Researcher: How can a nanobody grip a helical surface where charged side chains, which are costly to take out of water, lie among hydrophobic ones? The target is a tetratricopeptide repeat protein from Methanomicrobiales, possibly a single domain of it.

Target sequence: MQKKIMSISPDAQYFFRLALDAEAGENPQSVLEYFDRAIAMEPAYASAWNEKANFLDQMGELDMALVCYDRALTIDPNAAEAWFNKGLTLKKMGRDEDAVSCINRGIELAIG

Starting nanobody: EVQLVESGGGLVQAGGSLRLSCVASGITISTNVMAWYRQPPGNERDWVATIPSDGTEYADSVKGRFTVSRDNAKNTLYLQMNSLEPEDTATYYCWDTKYDIWGQGTLVTVSS

The two are predicted to dock like this:
């Protein structure tokens, strides 16, 4: 394995966890701020970008969700869930051809 | 068009001070989680500081020497750098984590 070990800092993980916990009861701005604090410390935190995108999609902020999915996929192009979720967001936006491409990519990666 | 533009970089003697500015246009940054990063010559970008809606966080290497602030009336983020060391030589970037927008960077060179 040639990979340089790129561990996520404990502080970034802490804010990521706070974001996930806050989804249950806090206002959307607090949730987004916790994701953003994690991301600010670790721009390569693919899970944080993906979960921020999922939350933005749930809040109806579809363009911003796509930005976040794209960042997650730049970091980890093999993240099947992120491809699939990006595709679902694109479908909500009426971008059917792009949506199908992303969903098929996600399925392809999940089947392996 | 959305932009972040850094300025204030230059050549400074060790022990000196500089203040960097990051002016935002096309978006309001007053409540966004903003960050400063730096890229030393031939190296990857390193986290310097994060300014969320409340509080600030700093990399250990700059604590006590660097201060982040913002001026919401001017839609501007600042990085005050004191007691500069040659190791602080880098291109400094501001980053809006909400919109995932980076500035073009401003070069700081600290001579011994």
């Amino acid at each position: 394995m040639q990979k340089k070990i790129m561990s996520i800092s404990p502080d970034a993980q802490y804010f990521f966890r706070l974001a996930l916990d806050a989804e249950a009861g806090e206002n959307p701005q607090s949730v987004l701020e916790y994701f953003d604090r994690a991301i600010a410390m670790e721009p390569a935190y693919a899970s944080a970008w993906n979960e921020k995108a999922n939350f933005l999609d749930q809040m109806g902020e579809l363009d911003m969700a796509l930005v976040c999915y794209d960042r997650a996929l730049t970091i980890d192009p093999n993240a099947a869930e992120a491809w699939f979720n990006k595709g679902l967001t694109l479908k909500k936006m009426g971008r059917d051809e792009d949506a199908v491409s992303c969903i098929n990519r996600g399925i392809e990666l999940a089947i392996g | 068009e959305v932009q972040l533009v850094e300025s204030g970089g230059g050549l400074v003697q060790a022990g000196g001070s500089l203040r960097l500015s990051c002016v935002a246009s096309g978006i309001t940054i007053s409540t966004n989680v903003m960050a400063w990063y730096r890229q030393p010559p031939g190296n990857e970008r390193d986290w310097v500081a994060t300014i969320p809606s409340d509080g600030t966080e700093y990399a250990d290497s700059v604590k006590g020497r660097f201060t982040v602030s913002r001026d919401n009336a001017k839609n501007t983020l600042y990085l005050q750098m004191n007691s500069l060391e040659p190791e602080d030589t880098a291109t400094y970037y501001c980053w809006d984590t909400k919109y995932d927008i980076w500035g073009q960077g401003t070069l700081v060179t600290v001579s011994s």

Modeller: It has to match both shape and charge. The structures and binding effects here are computed rather than measured, however reasonable they seem. Residues are numbered sequentially along each chain, not by an antibody scheme. Every change is in the binder, made to the best design so far, the incumbent.

Researcher: What does D100L do in CDR3?

Modeller: It is predicted to diminish binding greatly. Asp100 forms a salt bridge with target Arg71 and rests against target Trp49. With leucine, no reliable binding position emerges, plausibly because the charge pair is gone.

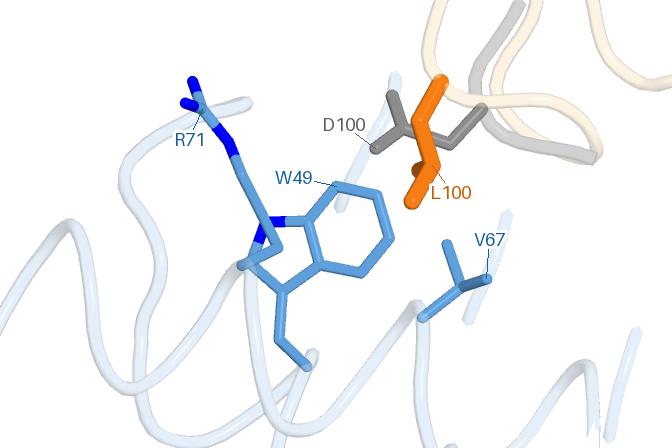
D100L is shown with target Trp49, Val67 and Arg71, the old side chain in gray, the new in orange and the target's residues in blue. In every panel, a dashed line is a polar contact in that particular model; the text goes by what most predictions agree on, which may be fewer bonds.

Researcher: What about T50I and E57Y in CDR2, with T97R in CDR3?

Modeller: That mutant comes out far behind in the prediction, with no dependable placement. In the incumbent, Thr50 touches target Ala40, Glu57 pairs with target Arg37, and Thr97 lies against target Asp36 and Ala40. A lost salt bridge or crowding could be responsible.

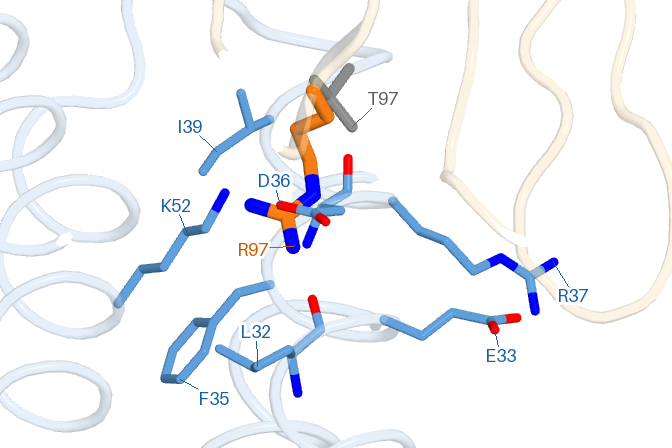
T97R is laid onto the earlier design's pose, near target Asp36, Ile39 and Lys52.

Researcher: And K98M, in CDR3?

Modeller: Predicted binding is essentially unchanged, so the incumbent stays. Lys98 only grazes target Asp36, Lys52 and Met64. Methionine settles against that Met64, to no evident benefit.

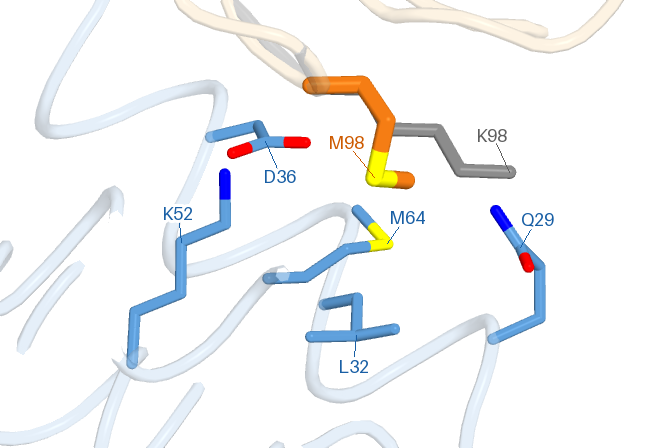
K98M appears with target Asp36, Lys52 and Met64.

Researcher: How does S53R fare in CDR2?

Modeller: It is expected to hurt badly. Ser53 hydrogen-bonds to target Glu33 through both backbone and side chain. Arginine offers a complementary charge, yet the complex becomes uncertain, suggesting that a long side chain fits poorly here.

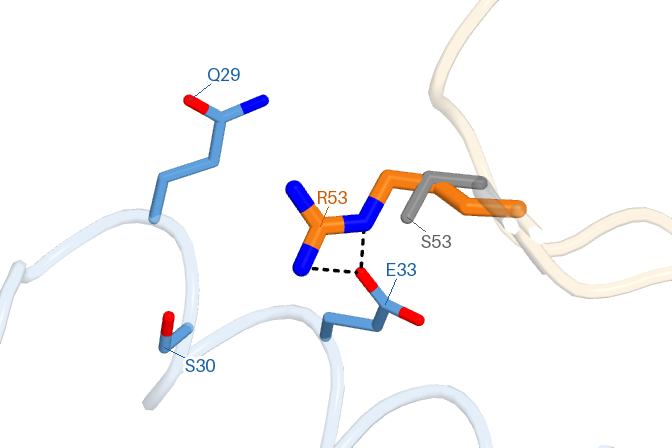
S53R is drawn beside target Gln29, Ser30 and Glu33.

Researcher: Suppose E57D, T97I and K98M come together.

Modeller: They are predicted to boost binding, and all three enter the incumbent. The shorter Asp57 keeps the contact with target Phe15 and the bridge to target Arg37. Ile97 gives up a backbone hydrogen bond to target Lys52 but reaches target Ile39, while Met98 meets target Met64. Binder Val33 loses touch with target Arg37. Extra hydrophobic contact may explain the gain, though no single change can be credited.

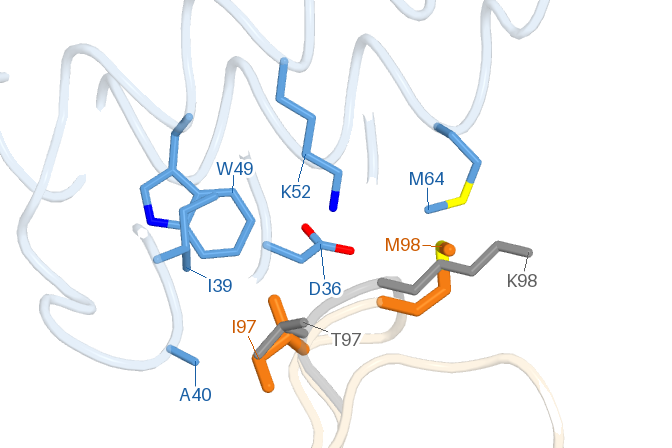
T97I and K98M are shown with target Asp36, Ile39, Ala40, Lys52 and Met64.

Researcher: What follows from D57Q?

Modeller: It comes out behind in the prediction. Glutamine still touches target Phe15 but cannot form the salt bridge to target Arg37, which suggests that the charge matters. Binder Trp95 also loses contact with target Ala40.

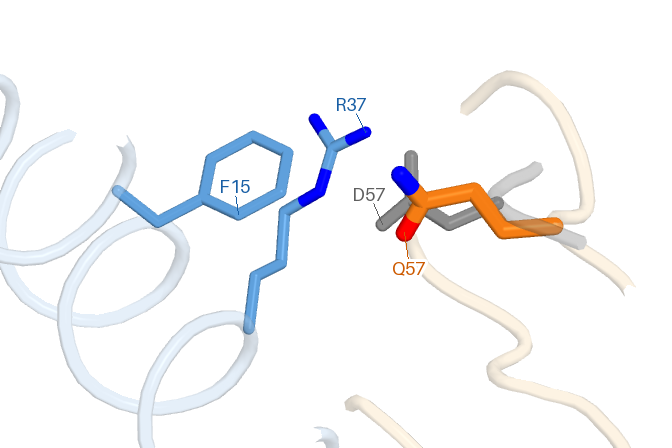
D57Q appears beside target Phe15 and Arg37.

Researcher: And T50D, D57R and D100H?

Modeller: Expect them to hurt severely; the binder has no convincing placement. Both acids that pair with the target's arginines disappear, and Arg57 may repel target Arg37. Asp50 could also bury a charge against target Ala40.

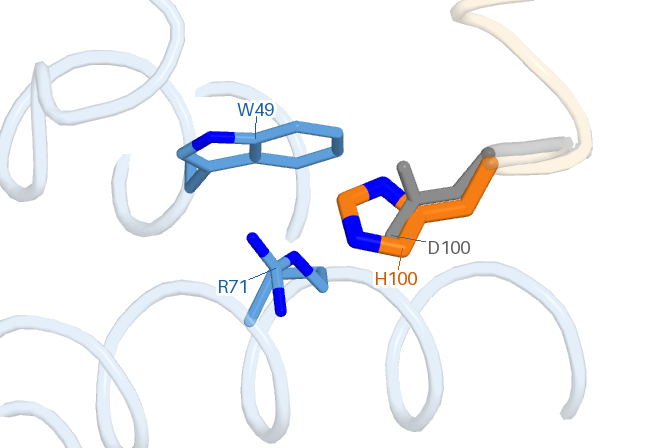
D100H is laid onto the earlier design's pose, beside target Trp49 and Arg71.

Researcher: What about V33I in CDR1, with S53I and D100Y?

Modeller: This mutant falls far behind in the prediction, its position unresolved. Binder Val33 lies against target Glu33 and Asp36, where isoleucine adds bulk. The other changes remove the hydroxyl that bonds to target Glu33 and the acid facing target Arg71, so several causes are plausible.

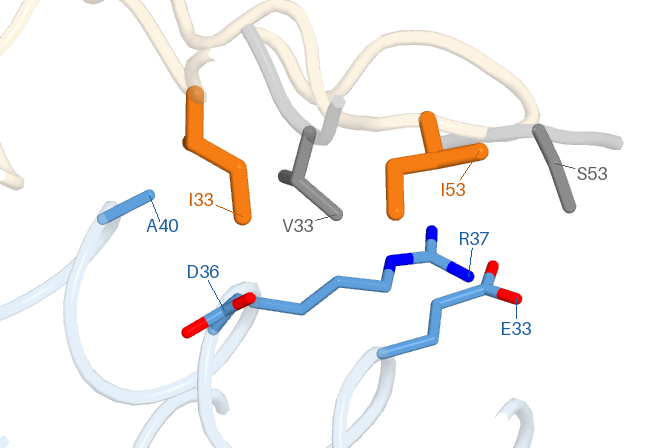
V33I and S53I are drawn with target Glu33, Asp36, Arg37 and Ala40.

Researcher: How do T50V, D57T and D100Q compare?

Modeller: They are predicted to diminish binding sharply, leaving no trustworthy complex. Sizes change only modestly, but the partners of target Arg37 and Arg71 become neutral. Polarity alone seems a poor substitute for charge, although Val50 may contribute.

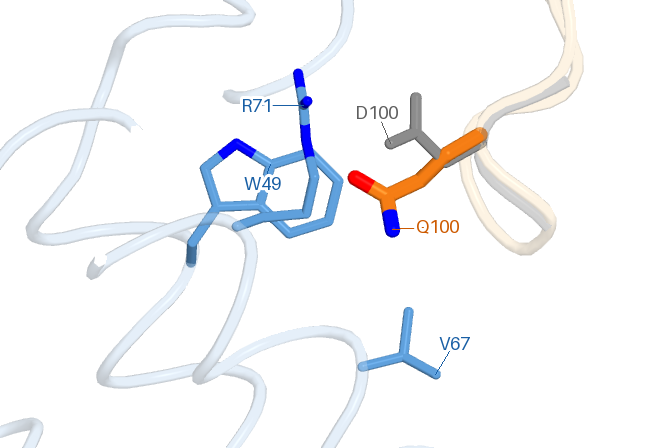
D100Q is shown near target Trp49, Val67 and Arg71.

Researcher: What does P52A do in CDR2?

Modeller: It comes out ahead in the prediction and joins the incumbent. Alanine touches target Arg37 as proline does, and binder Asp54 now forms a salt bridge with that arginine, despite approaching the like charge of target Glu33. Removing the proline ring may let the loop adjust.

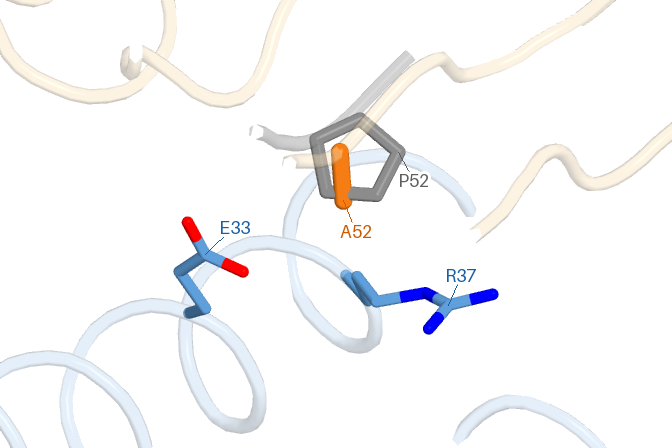
P52A appears with target Glu33 and Arg37.

Researcher: And I97T with D100S?

Modeller: The pair is expected to hurt. Thr97 gains a hydrogen bond to target Asp36 but loses isoleucine's contacts with target Ile39 and Ala40, and Ser100 scarcely reaches target Arg71. The new bond apparently cannot repay the lost packing and salt bridge, even with binder Trp47 now touching target Ala40.

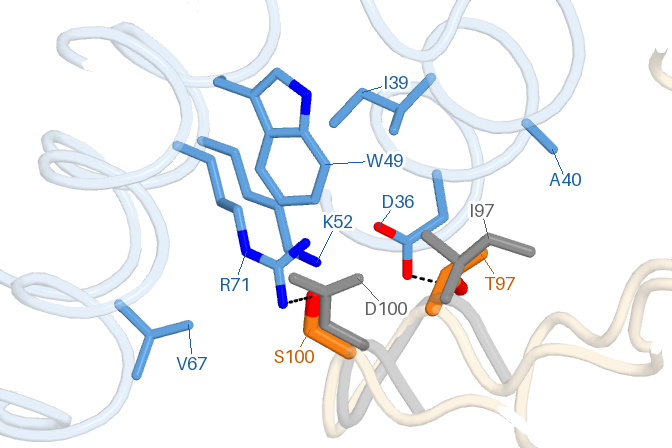
I97T and D100S are drawn with target Asp36, Ile39, Ala40 and Arg71.

Researcher: What happens with W95V and M98Y, both in CDR3?

Modeller: They are predicted to boost binding, and this mutant becomes the incumbent. Tyr98 spreads across target Lys52, Leu56 and Met64, where methionine meets only the last. Val95 makes no lasting contact, giving up tryptophan's hold on target Ile39, Ala40, Pro43 and Trp49. Meanwhile binder Thr31 gains a backbone hydrogen bond to target Gln29, and binder Trp47 reaches target Ala40. The broad ring may outweigh the loss, but neither change is tested alone.

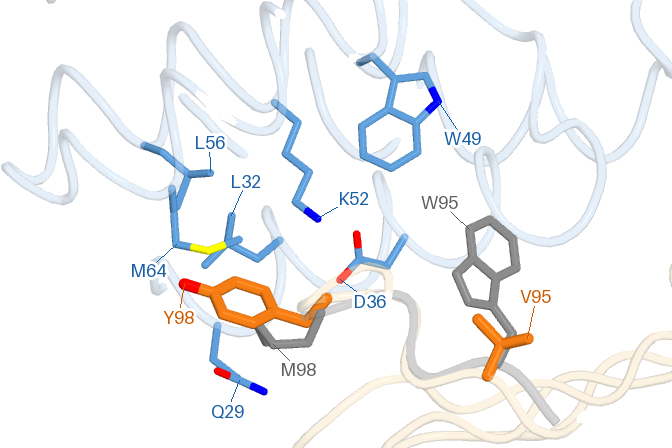
M98Y and W95V are shown with target Trp49, Lys52, Leu56 and Met64.

Researcher: How about S53G and Y98I?

Modeller: They come out far behind in the prediction, and the binder shifts. Gly53 loses both bonds to target Glu33. Ile98 leaves tyrosine's patch for target Trp49, its backbone bonding to target Arg71. Neighbouring CDR3 residues gain contacts too, but binder Thr31, Val33 and Tyr37 lose some, as though the original arrangement has lost its anchors.

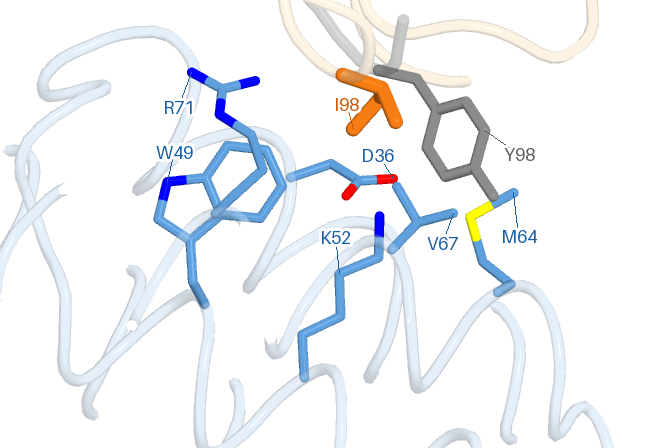
Y98I is shown with the old binder laid onto the new pose, near target Trp49, Lys52, Met64 and Arg71.

Researcher: And I97Y with Y98K?

Modeller: These are expected to hurt greatly, and no clear binding position survives. Tyrosine may be too large for Ile97's place against target Asp36, Ile39 and Ala40, while lysine replaces an aromatic contact with a positive charge near target Lys52.

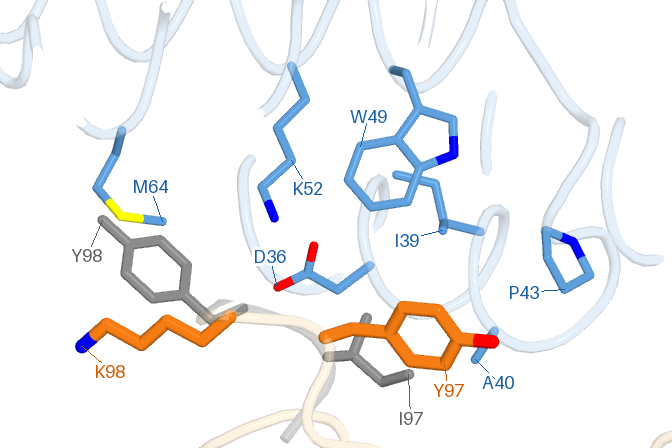
I97Y and Y98K appear with target Asp36, Ile39, Ala40, Lys52 and Met64.

Researcher: What do S53A, T56R and Y98R give?

Modeller: They are predicted to diminish binding. Ala53 keeps only the backbone bond to target Glu33, and binder position 56, in CDR2, just brushes target Arg37 either way. Arg98 forms a salt bridge with target Asp36, touches target Leu32 and bonds through its backbone to target Lys52, but leaves target Leu56 and Met64. Those gains apparently fail to replace the hydroxyl and ring.

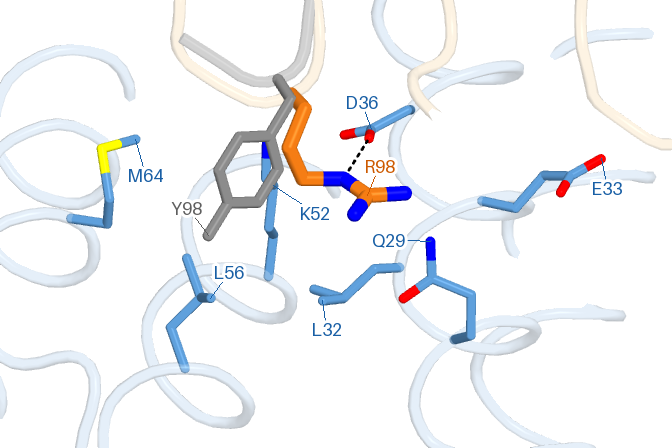
Y98R is drawn with target Leu32, Asp36, Lys52, Leu56 and Met64.

Researcher: What about D57I and D100G?

Modeller: The prediction puts them far behind, without a credible placement. Neither new residue can pair with target Arg37 or Arg71 as the aspartates do, and glycine may also loosen CDR3.

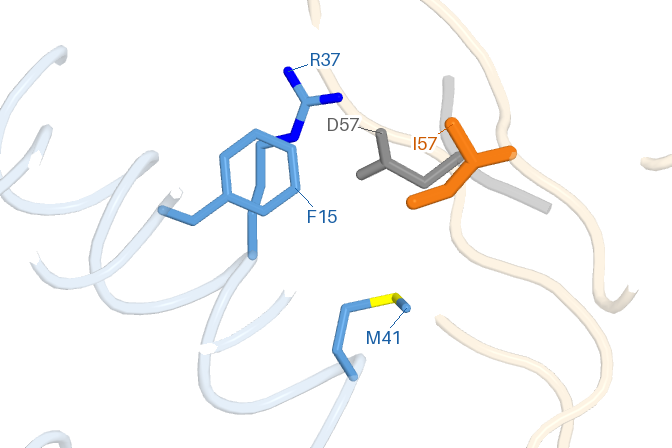
D57I appears beside target Phe15, Arg37 and Met41.

Researcher: And G55R in CDR2, with I97T and D100S?

Modeller: They are expected to hurt heavily, leaving the complex ill defined. Gly55 skims target Arg37, so arginine there could bring crowding or repulsion, on top of removing Ile97's hydrophobic bulk and the bridge to target Arg71.

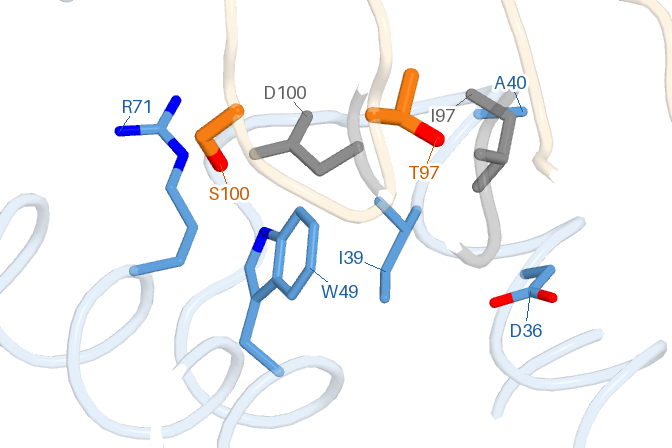
I97T and D100S are shown near target Asp36, Ile39, Ala40, Trp49 and Arg71.

Researcher: Which design is best overall?

Modeller: The incumbent carrying P52A, E57D, W95V, T97I and K98Y comes out far ahead of the start in the prediction, with a confidently modelled interface.

Its sequence: EVQLVESGGGLVQAGGSLRLSCVASGITISTNVMAWYRQPPGNERDWVATIASDGTDYADSVKGRFTVSRDNAKNTLYLQMNSLEPEDTATYYCVDIYYDIWGQGTLVTVSS

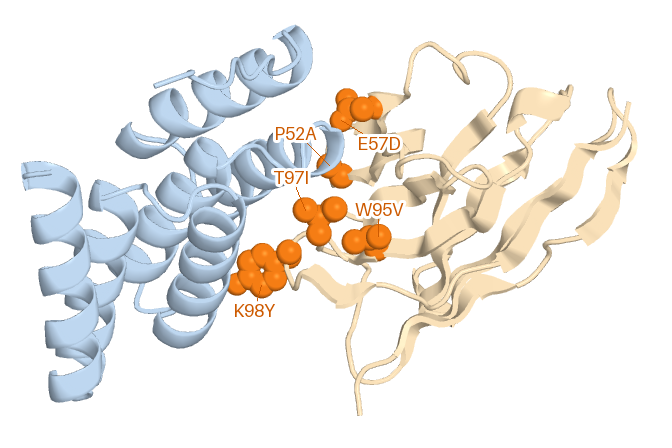
The final complex shows the target in pale blue and the binder in pale orange, with side chains that differ from the start as orange spheres.

Researcher: So what does this target want from a binder?

Modeller: The predictions favor acids facing its arginines: binder Asp54 and Asp57 at target Arg37, and binder Asp100 at target Arg71. In CDR2 they also favor alanine over proline at 52, and a small hydroxyl at 53 for target Glu33. In CDR3 they lean toward a branched hydrophobic residue at 97, against target Ile39 and Ala40, and an aromatic at 98, over target Leu56 and Met64, though both preferences rest on combined changes. Position 95 need not be large alongside Tyr98. Binder Val33, Thr50 and Tyr99, with framework Tyr37 and Trp47, supply the surrounding packing. The predictions argue against neutralizing 57 or 100 and against bulk at 53, and, less directly, against very large residues at 97 or trading the ring at 98 for a positive charge.